The target is GmrSD restriction endonucleases N-terminal domain-containing protein.

Target sequence: MTRQTPAPLVHLSLSSSDRQVRELARSFRETFGLDLQPPYQRGRVWSDDQKVALIRSWLTGTPTGVVIFNDRATTEWQAANGYDPTERGEPIYACIDGQQRISAAIDWFEDQVAVPASWFDADDVIATEDTNDGPYVRWSGLTLPRQRHFANRALLTVATAHVATLQEEAAIYLLVNGGGTPQTDANMGNAARIAGHRPESTP

Starting minibinder sequence: GDEELFEKAKEILKKFEKAGGKNAEEIFKEMWKVLAKLSDVTMNRFLALFLEAVAGYPQSMLQLFFRVGKEYKEENQ

Here is the predicted structure of the unmutated complex.
């Protein structure tokens, strides 16, 4: 295995911002659209336990990582694909990585996930449900002040790309998700080369 | 298993490469019968090879590949 690449490394120009998890789960999606199912996305469907663990991390302020989007509302995307997503009513953004974290947030705010009621002060909980693990609470079962406290403090860091093609999106996806079991130096070099050259962004 | 299916998918990819873009939709249909059975990790390995194989084609070729995959999943789910 070599660390050499067939071509010089090219820097991905990502812009990062922290956004409220509540924003990403609702108003961001409603305003801009977010494609959570781009065709190259093969991430595991999370279990309830994984979603509960993520909500626990937001409640405790434990880091939950970065999600990666592509902004498709660019001159470069329109030139390469022949359309502007806004003109078609299509999502402006694609979720290259982090789909399951955003899906878990959506489920939490839509009362599809319950967490142990013991994670909250009793005064913050107005409705619970009994489970084999004791009383559990859903989002709507929290008081409005407790909901606001969560919304103001639960953040996700969003790194946004501005690549022009589905091929470039897929290359970023593989670069981020391909590091667990590298096949050959050629495979790792190709993913970096594809992302850096943007061959489909040139008319 | 997964490795056997991966080798089968690579054989179909060679068929696509030899065809030079002809019969792409039919070849992708054959390919997706195998790809749908792969684990996510192995599918990502294959996708890396596939992206290299289609790099010289118009973007419409990759779009066709994913469209065929979407149609296959809808028909078999």
């Amino acid at each position: 295995m070599t660390r050499q690449t067939p071509a010089p490394l090219v820097h991905l120009s990502l812009s990062s911002s922290d956004r409220q998890v509540r924003e990403l789960a609702r108003s961001f999606r409603e305003t801009f659209g977010l494609d959570l199912q781009p065709p190259y996305q093969r991430g595991r469907v999370w279990s309830d336990d994984q979603k509960v663990a993520l909500i626990r991390s937001w409640l405790t302020g434990t880091p939950t990582g970065v999600v990666i989007f592509n902004d498709r509302a660019t001159t470069e995307w329109q030139a390469a694909n022949g359309y502007d997503p806004t003109e078609r009513g299509e999502p402006i953004y694609a979720c290259i990585d982090g789909q399951q974290r955003i899906s878990a947030a959506i489920d939490w705010f839509e009362d599809q996930v319950a967490v142990p009621a013991s994670w909250f002060d009793a005064d913050d909980v107005i409705a619970t449900e009994d489970t084999n693990d004791g009383p559990y609470v859903r989002w709507s079962g929290l008081t409005l002040p407790r909901q606001r406290h969560f919304a103001n403090r639960a953040l996700l860091t969003v790194a946004t790309a501005h690549v022009a093609t589905l091929q470039e999106e897929a290359a970023i996806y593989l670069l981020v998700n391909g590091g667990g079991t590298p096949q050959t130096d050629a495979n790792m070099g190709n993913a970096a080369r594809i992302a850096g050259h943007r061959p489909e962004s040139t008319p | 298993g997964d490795e056997e299916l991966f080798e089968k998918a690579k054989e179909i990819l060679k068929k696509f490469e030899k065809a030079g873009g002809k019969n792409a939709e039919e070849i992708f249909k054959e390919m997706w019968k195998v790809l749908a059975k792969l684990s996510d990790v192995t599918m990502n390995r294959f996708l890396a090879l596939f992206l290299e194989a289609v790099a010289g084609y118009p973007q419409s070729m990759l779009q066709l590949f994913f469209r065929v995959g979407k149609e296959y999943k809808e028909e078999n789910q």

All structures and effects reported here were predicted by computation, and none was measured.

## Variant 1: Q59Y

The model indicated that Q59Y weakened the interface. In binder helix 4, Q59 had packed against target T165 and hydrogen-bonded to target N81 and the backbone of L166. With tyrosine, no reliable pose emerged, so the ring's contacts could not be assessed.

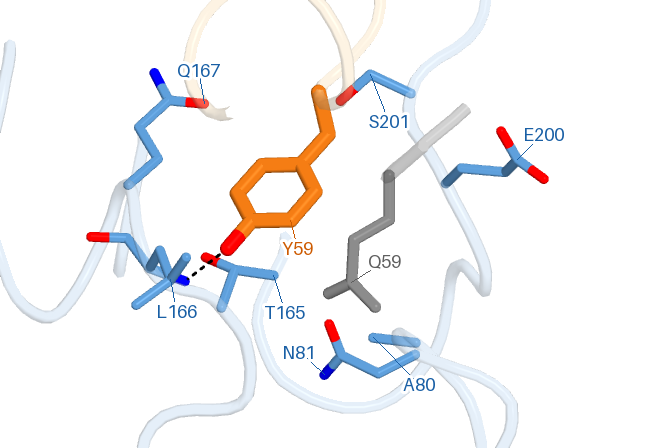
Q59Y near target N81, T165 and L166, with the old side chain gray, the new one orange and target residues blue. Only one of the repeated predictions is pictured each time, with dashes for its possible hydrogen bonds; some don't hold up in repeat predictions, and the text doesn't count them.

## Variant 2: L62R

L62R presumably made the binder inferior to the running best, still the starting design. L62, in helix 4, had rested against target Q167. The variant could not be placed confidently, perhaps because a long, charged side chain fitted poorly where a compact hydrophobe had been.

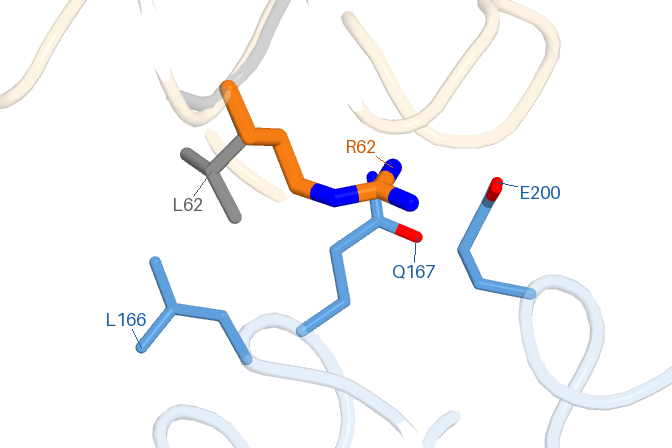
L62R laid onto the earlier pose, beside target L166 and Q167.

## Variant 3: E52M+Q63I+F66L

The predicted effect of E52M+Q63I+F66L on binding was unfavorable. Binder E52, in helix 3, had hydrogen-bonded to target N190. In helix 4, Q63 had only grazed target N81, while F66 had packed against target P39, Y40 and L166. The new pose was uncertain, and no single replacement could be blamed.

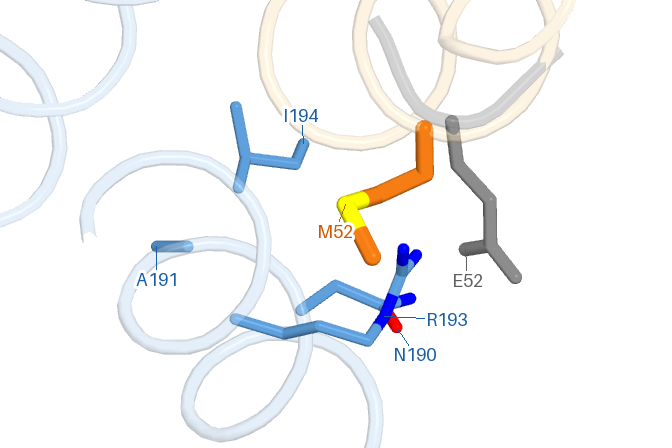
E52M laid onto the earlier pose, near target N190 and R193.

## Variant 4: F66L

With F66L alone, the modelled association seemed to deteriorate, again without a dependable pose. Leucine kept the position hydrophobic, so the size and flat face of phenylalanine probably mattered for spanning target P39, Y40 and L166.

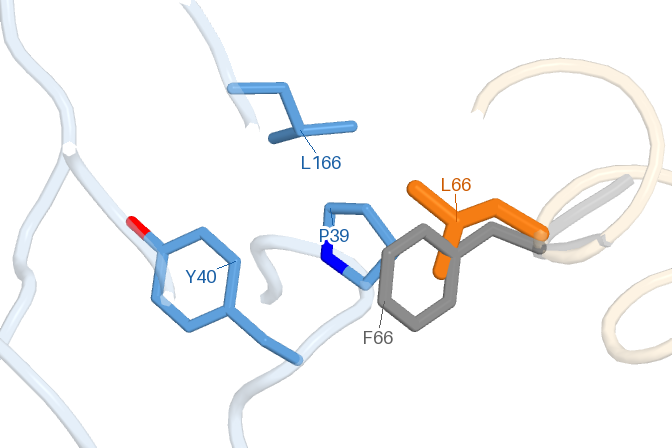
F66L laid onto the earlier pose, with target P39, Y40 and L166.

## Variant 5: D40T+L47N+A55Y

D40T+L47N+A55Y made predicted binding weaker. Along binder helix 3, D40 had lain at the fringe of target R42 and R44, L47 had packed against target L174, and A55 had made no lasting contact. No trustworthy pose remained. Losing an acid near arginines or putting an amide against a leucine could each have contributed.

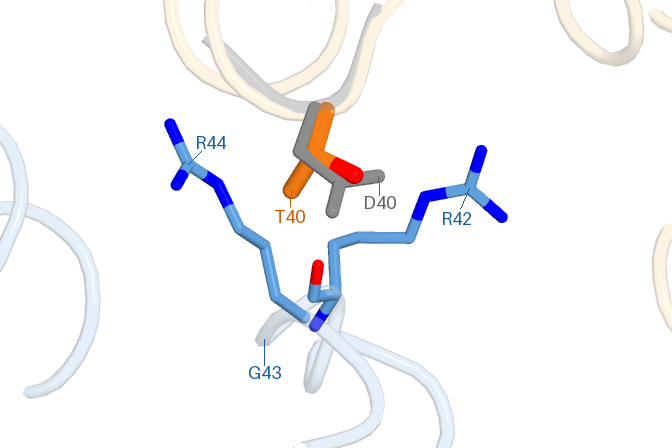
D40T laid onto the earlier pose, near target R42 and R44.

## Variant 6: M43Y

When M43Y was introduced, the predicted complex was much tighter, and this variant became the running best. The helix 3 residue packed against target R42 both before and after, but the pose shifted. An aromatic ring offers arginine a broader, more rigid surface than methionine does, which may explain the gain.

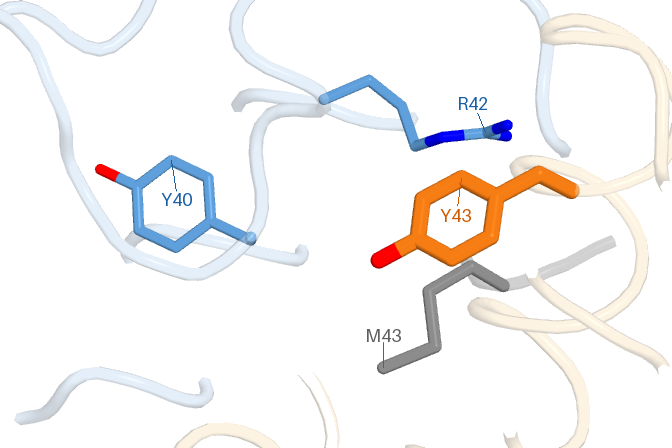
M43Y beside target Y40 and R42.

## Variant 7: K10R+N44D+L47F

According to the model, K10R+N44D+L47F weakened the interface. Binder position 10, in helix 1, stayed clear of the target. Binder N44 had hydrogen-bonded to target Y173 and packed against Y173 and L174, whereas D44 only brushed them. In a shifted pose, binder F47 reached target Y40 and A170 as well as L174. The lost amide contacts were a plausible cause, although the larger ring could also have unsettled the fit.

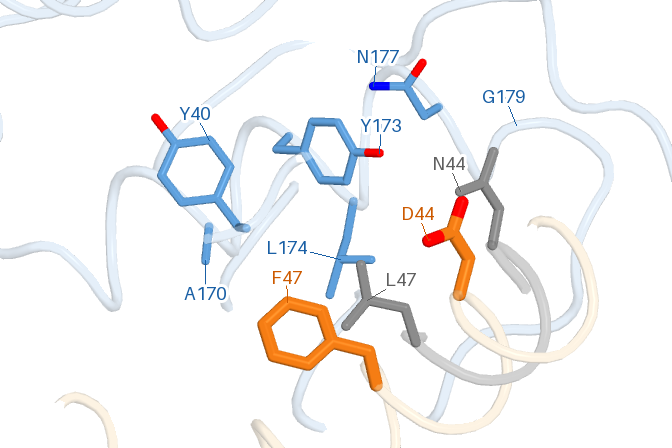
N44D+L47F among target Y40, A170, Y173 and L174.

## Variant 8: R45K

R45K presumably left the binder on par with the running best, and it was not carried forward. The pose moved, but neither basic side chain at this helix 3 position engaged the target steadily.

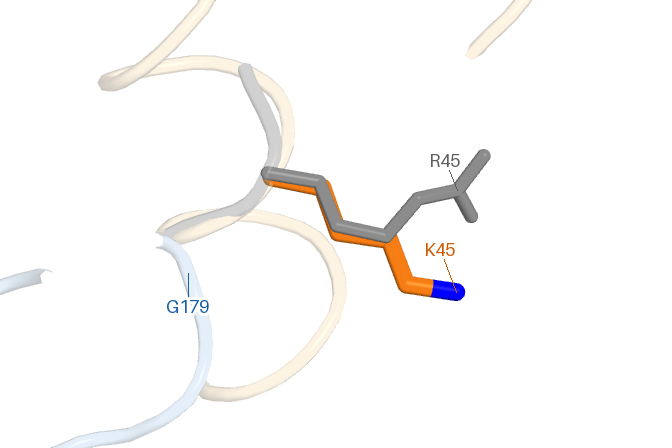
R45K near target G179.

## Variant 9: Q59Y

The computed effect of Q59Y, now added to M43Y, was favorable, and the variant became the running best. In this background, binder Q59 had packed against target T165 and hydrogen-bonded to the backbone of A80. Y59 packed against target A80, N81, T165 and L166, with hydrogen bonds to N81 and the L166 backbone. As the pose shifted, the backbone of binder A36 gained a hydrogen bond to target R42, and binder F66 gained packing against target L166.

The same replacement had been unfavorable in the starting design. Its benefit therefore depended on M43Y, perhaps because that change positioned the binder so the ring could fit.

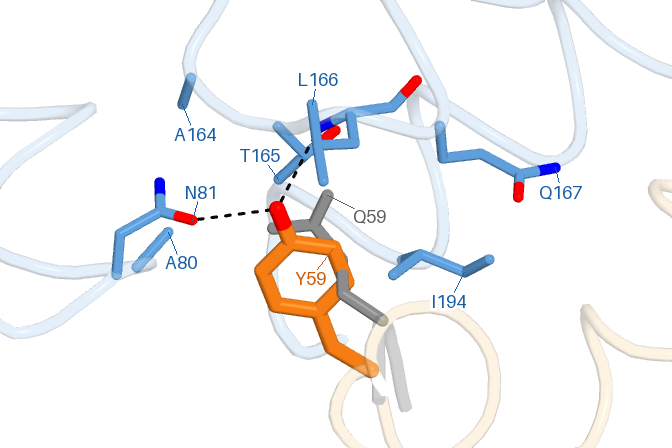
Q59Y with target A80, N81, T165 and L166.

## Variant 10: K73E

With K73E, the predicted association seemed to deteriorate sharply. Binder K73, in helix 4, had only skimmed target P39 and Q41, and glutamate made no persistent contact. So small a change in contacts did not explain so large a loss.

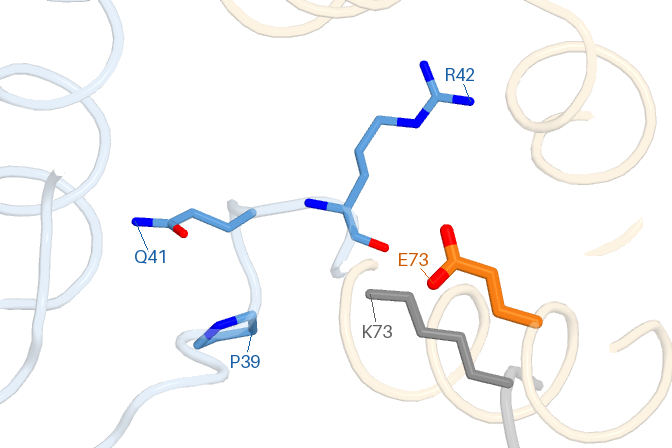
K73E near target P39, Q41 and R42.

## Variant 11: Y43R+N44P+L47K

Y43R+N44P+L47K made modelled binding far weaker. In the running best, binder Y43 packed against target Y40 and R42 and hydrogen-bonded to the Y40 backbone. Binder N44 and L47 both lay against target Y173 and L174, with L47 also reaching Y40. The variant had no credible pose. Arginine beside target R42, proline within helix 3 and lysine on a hydrophobic patch were all possible causes.

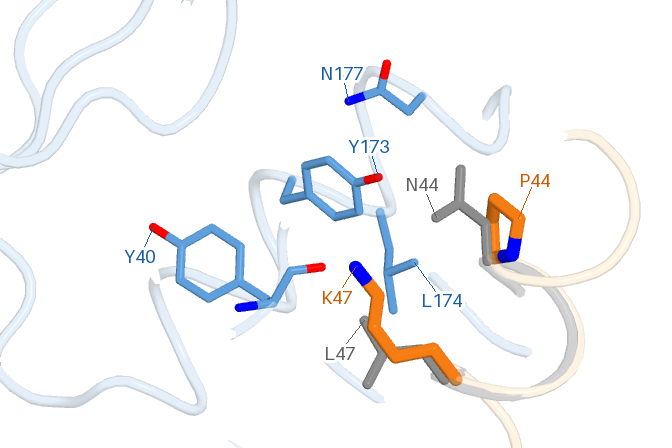
L47K and N44P laid onto the earlier pose, with target Y40, Y173 and L174.

## Variant 12: E52L+V54I+K73E

When E52L+V54I+K73E was introduced, the computed complex was weaker. Binder E52 had made only glancing contact with target Q183, N187 and N190, and L52 was similarly marginal at N190 and R193. Binder I54 and E73 lost their predecessors' faint contacts, with target Q167 and with P39 and Q41 respectively. The backbone of binder S39 also lost its hydrogen bond to target R42. K73E, already costly alone, was the likeliest contributor.

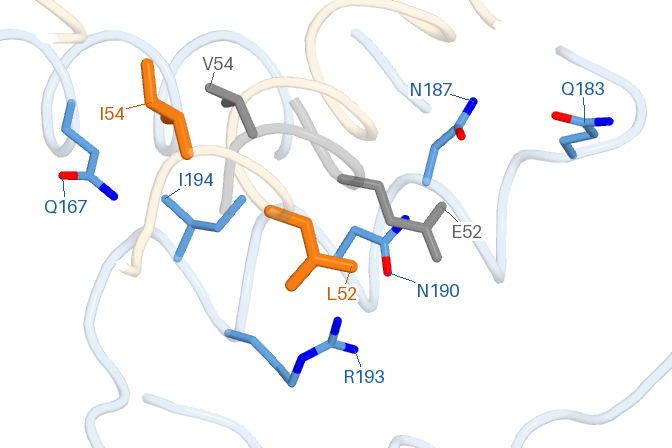
E52L+V54I near target Q167, N190 and R193.

## Variant 13: M61I

The model showed M61I weakening the interface. Neither residue at this helix 4 position contacted the target steadily, so the contacts offered no explanation. A β-branched side chain may have suited the helix or the binder's core less well.

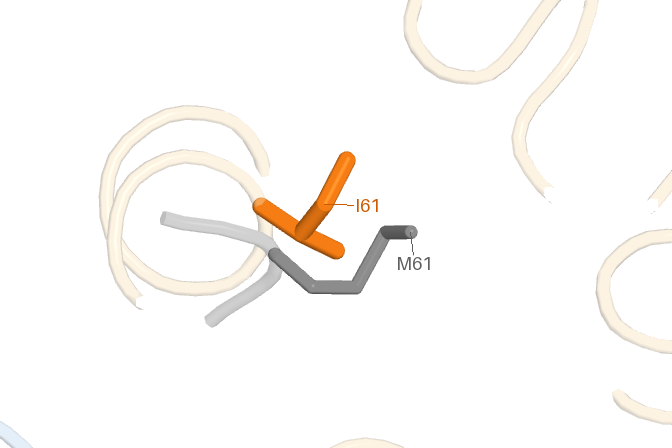
M61I, with no target residue close enough to be drawn.

## Variant 14: L47D

L47D presumably made the binder far inferior to the running best. Leucine had packed against target Y40, Y173 and L174, and with aspartate the model could not settle on a pose. Burying a carboxylate against these largely nonpolar side chains would be expected to carry a heavy desolvation cost.

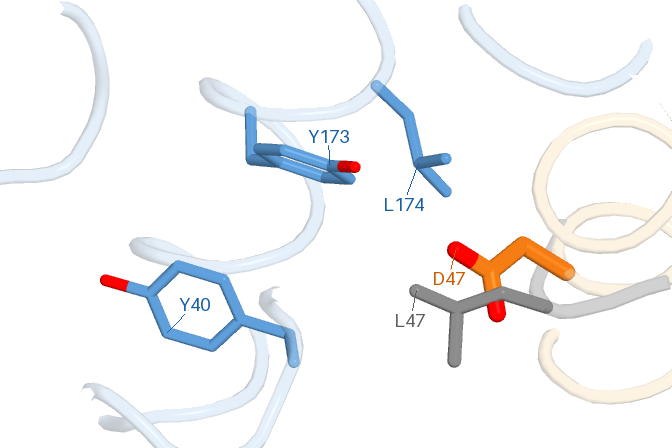
L47D laid onto the earlier pose, with target Y40, Y173 and L174.

## Variant 15: L38W+E52K+Y59L

The predicted effect of L38W+E52K+Y59L was strongly unfavorable. The backbone of L38, in the binder loop before helix 3, had hydrogen-bonded to target R42. W38 scarcely reached that arginine, and binder A36 lost its backbone bond to it too. Binder K52 made no steady contact, and L59 kept only the packing against target T165, without tyrosine's hydrogen bonds. Binder L62 gained contact with target L166, evidently too little to offset losses at both the loop and position 59.

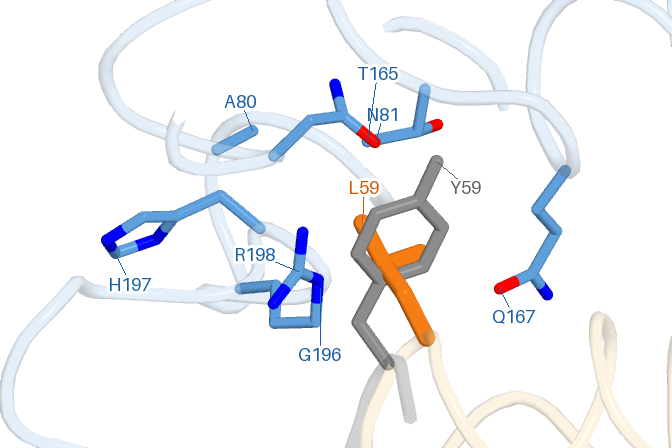
Y59L near target A80, N81 and T165.

## Variant 16: N44D+R45E+A48K

With N44D+R45E+A48K, the modelled association seemed to deteriorate severely, leaving no convincing pose. Binder N44 had hydrogen-bonded to target Y173, while R45 had made no regular contact. Binder A48 had sat against target Q183, its backbone hydrogen-bonded to N187, and lysine may have been too long for that close approach. N44D had now appeared in two unfavorable variants, but never alone.

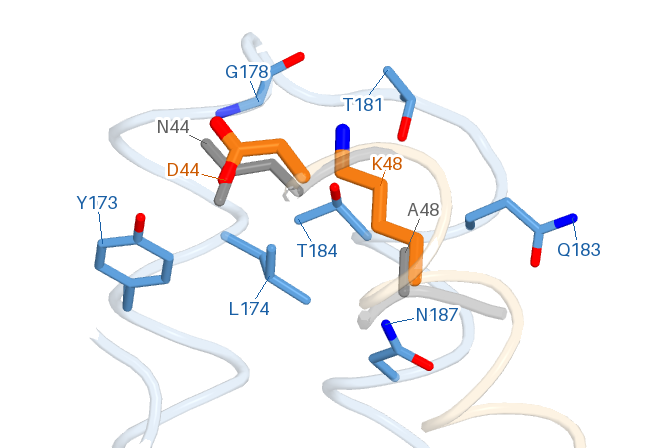
N44D and A48K laid onto the earlier pose, near target Y173, L174, Q183 and N187.

## Variant 17: L47S

L47S made predicted binding much weaker, and the binder could not be positioned with confidence. Serine is uncharged, so the similar result with aspartate was probably more than a charge effect. Target Y40, Y173 and L174 appeared to need nonpolar bulk at binder position 47.

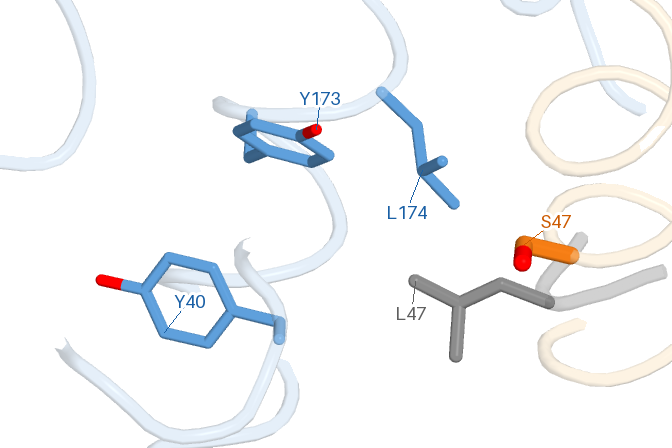
L47S with target Y40, Y173 and L174.

## Variant 18: G1S+D2E+E52L

When G1S+D2E+E52L was introduced, the predicted complex was tighter, and the variant became the running best. Binder positions 1 and 2 had no steady target contact before or after. Where binder E52 had been peripheral, L52 packed against target Q183, A186 and N187. Binder D40 gained packing against target R42, while L47 lost its contact with target Y173. Leucine on that target helix was the most plausible source of the gain, but it was never tested alone and had not packed this way alongside V54I+K73E.

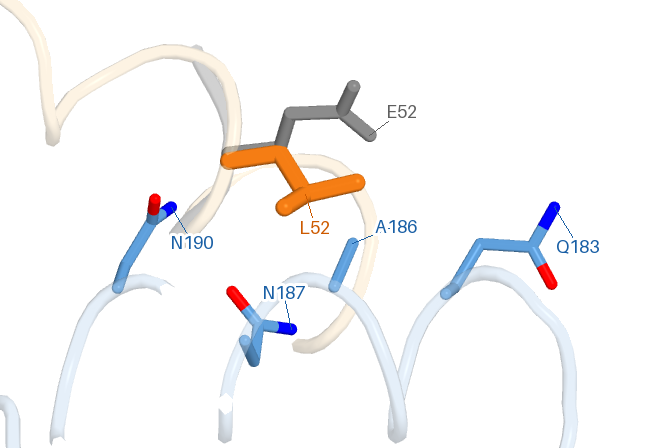
E52L with target Q183, A186 and N187.

## The final design and what the target favors

The best design overall carried G1S+D2E+M43Y+E52L+Q59Y. It had a confidently modelled interface and was predicted to bind far better than the starting design.

Final sequence: SEEELFEKAKEILKKFEKAGGKNAEEIFKEMWKVLAKLSDVTYNRFLALFLLAVAGYPYSMLQLFFRVGKEYKEENQ

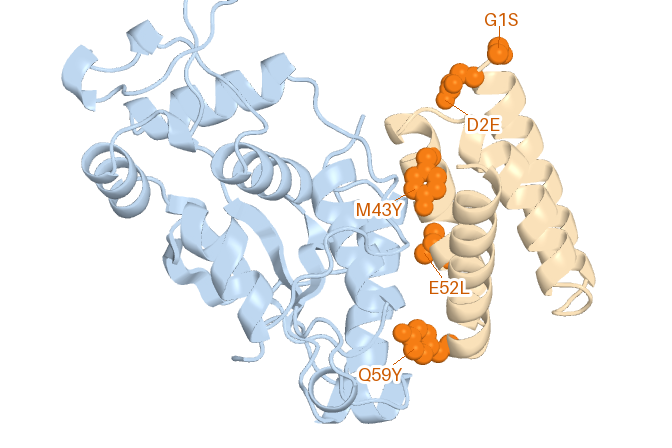
The final complex, with the target pale blue, the binder pale orange and side chains that differ from the start as orange spheres.

The predictions favored a binder that held the target loop from P39 to R44 and laid helices 3 and 4 against the neighboring target helices. Target R42 was a focal point, hydrogen-bonding to the backbone of binder A36, L38 and S39 and packing against binder Y43. Binder D40 formed salt bridges with target R42 and R44.

Along binder helix 3, the predictions favored tyrosine at 43 and leucine at 47, against target Y40 and L174. With less direct evidence, they supported asparagine at 44 for target Y173, a small residue at 48 near target N187, and leucine at 52. Binder L51 packed against target A170, L174 and N187 but was never varied.

Along helix 4, they favored tyrosine at 59 once Y43 was present, combining packing with hydrogen bonds at target N81 and L166. They also favored leucine at 62 against target Q167 and phenylalanine at 66 across target P39, Y40 and L166.

The predictions argued most strongly against aspartate or serine at binder position 47 and glutamate at 73, and also against arginine at 62, leucine at 66 and isoleucine at 61. The losses at 61 and 73 showed that positions with little or no target contact were not necessarily free to change.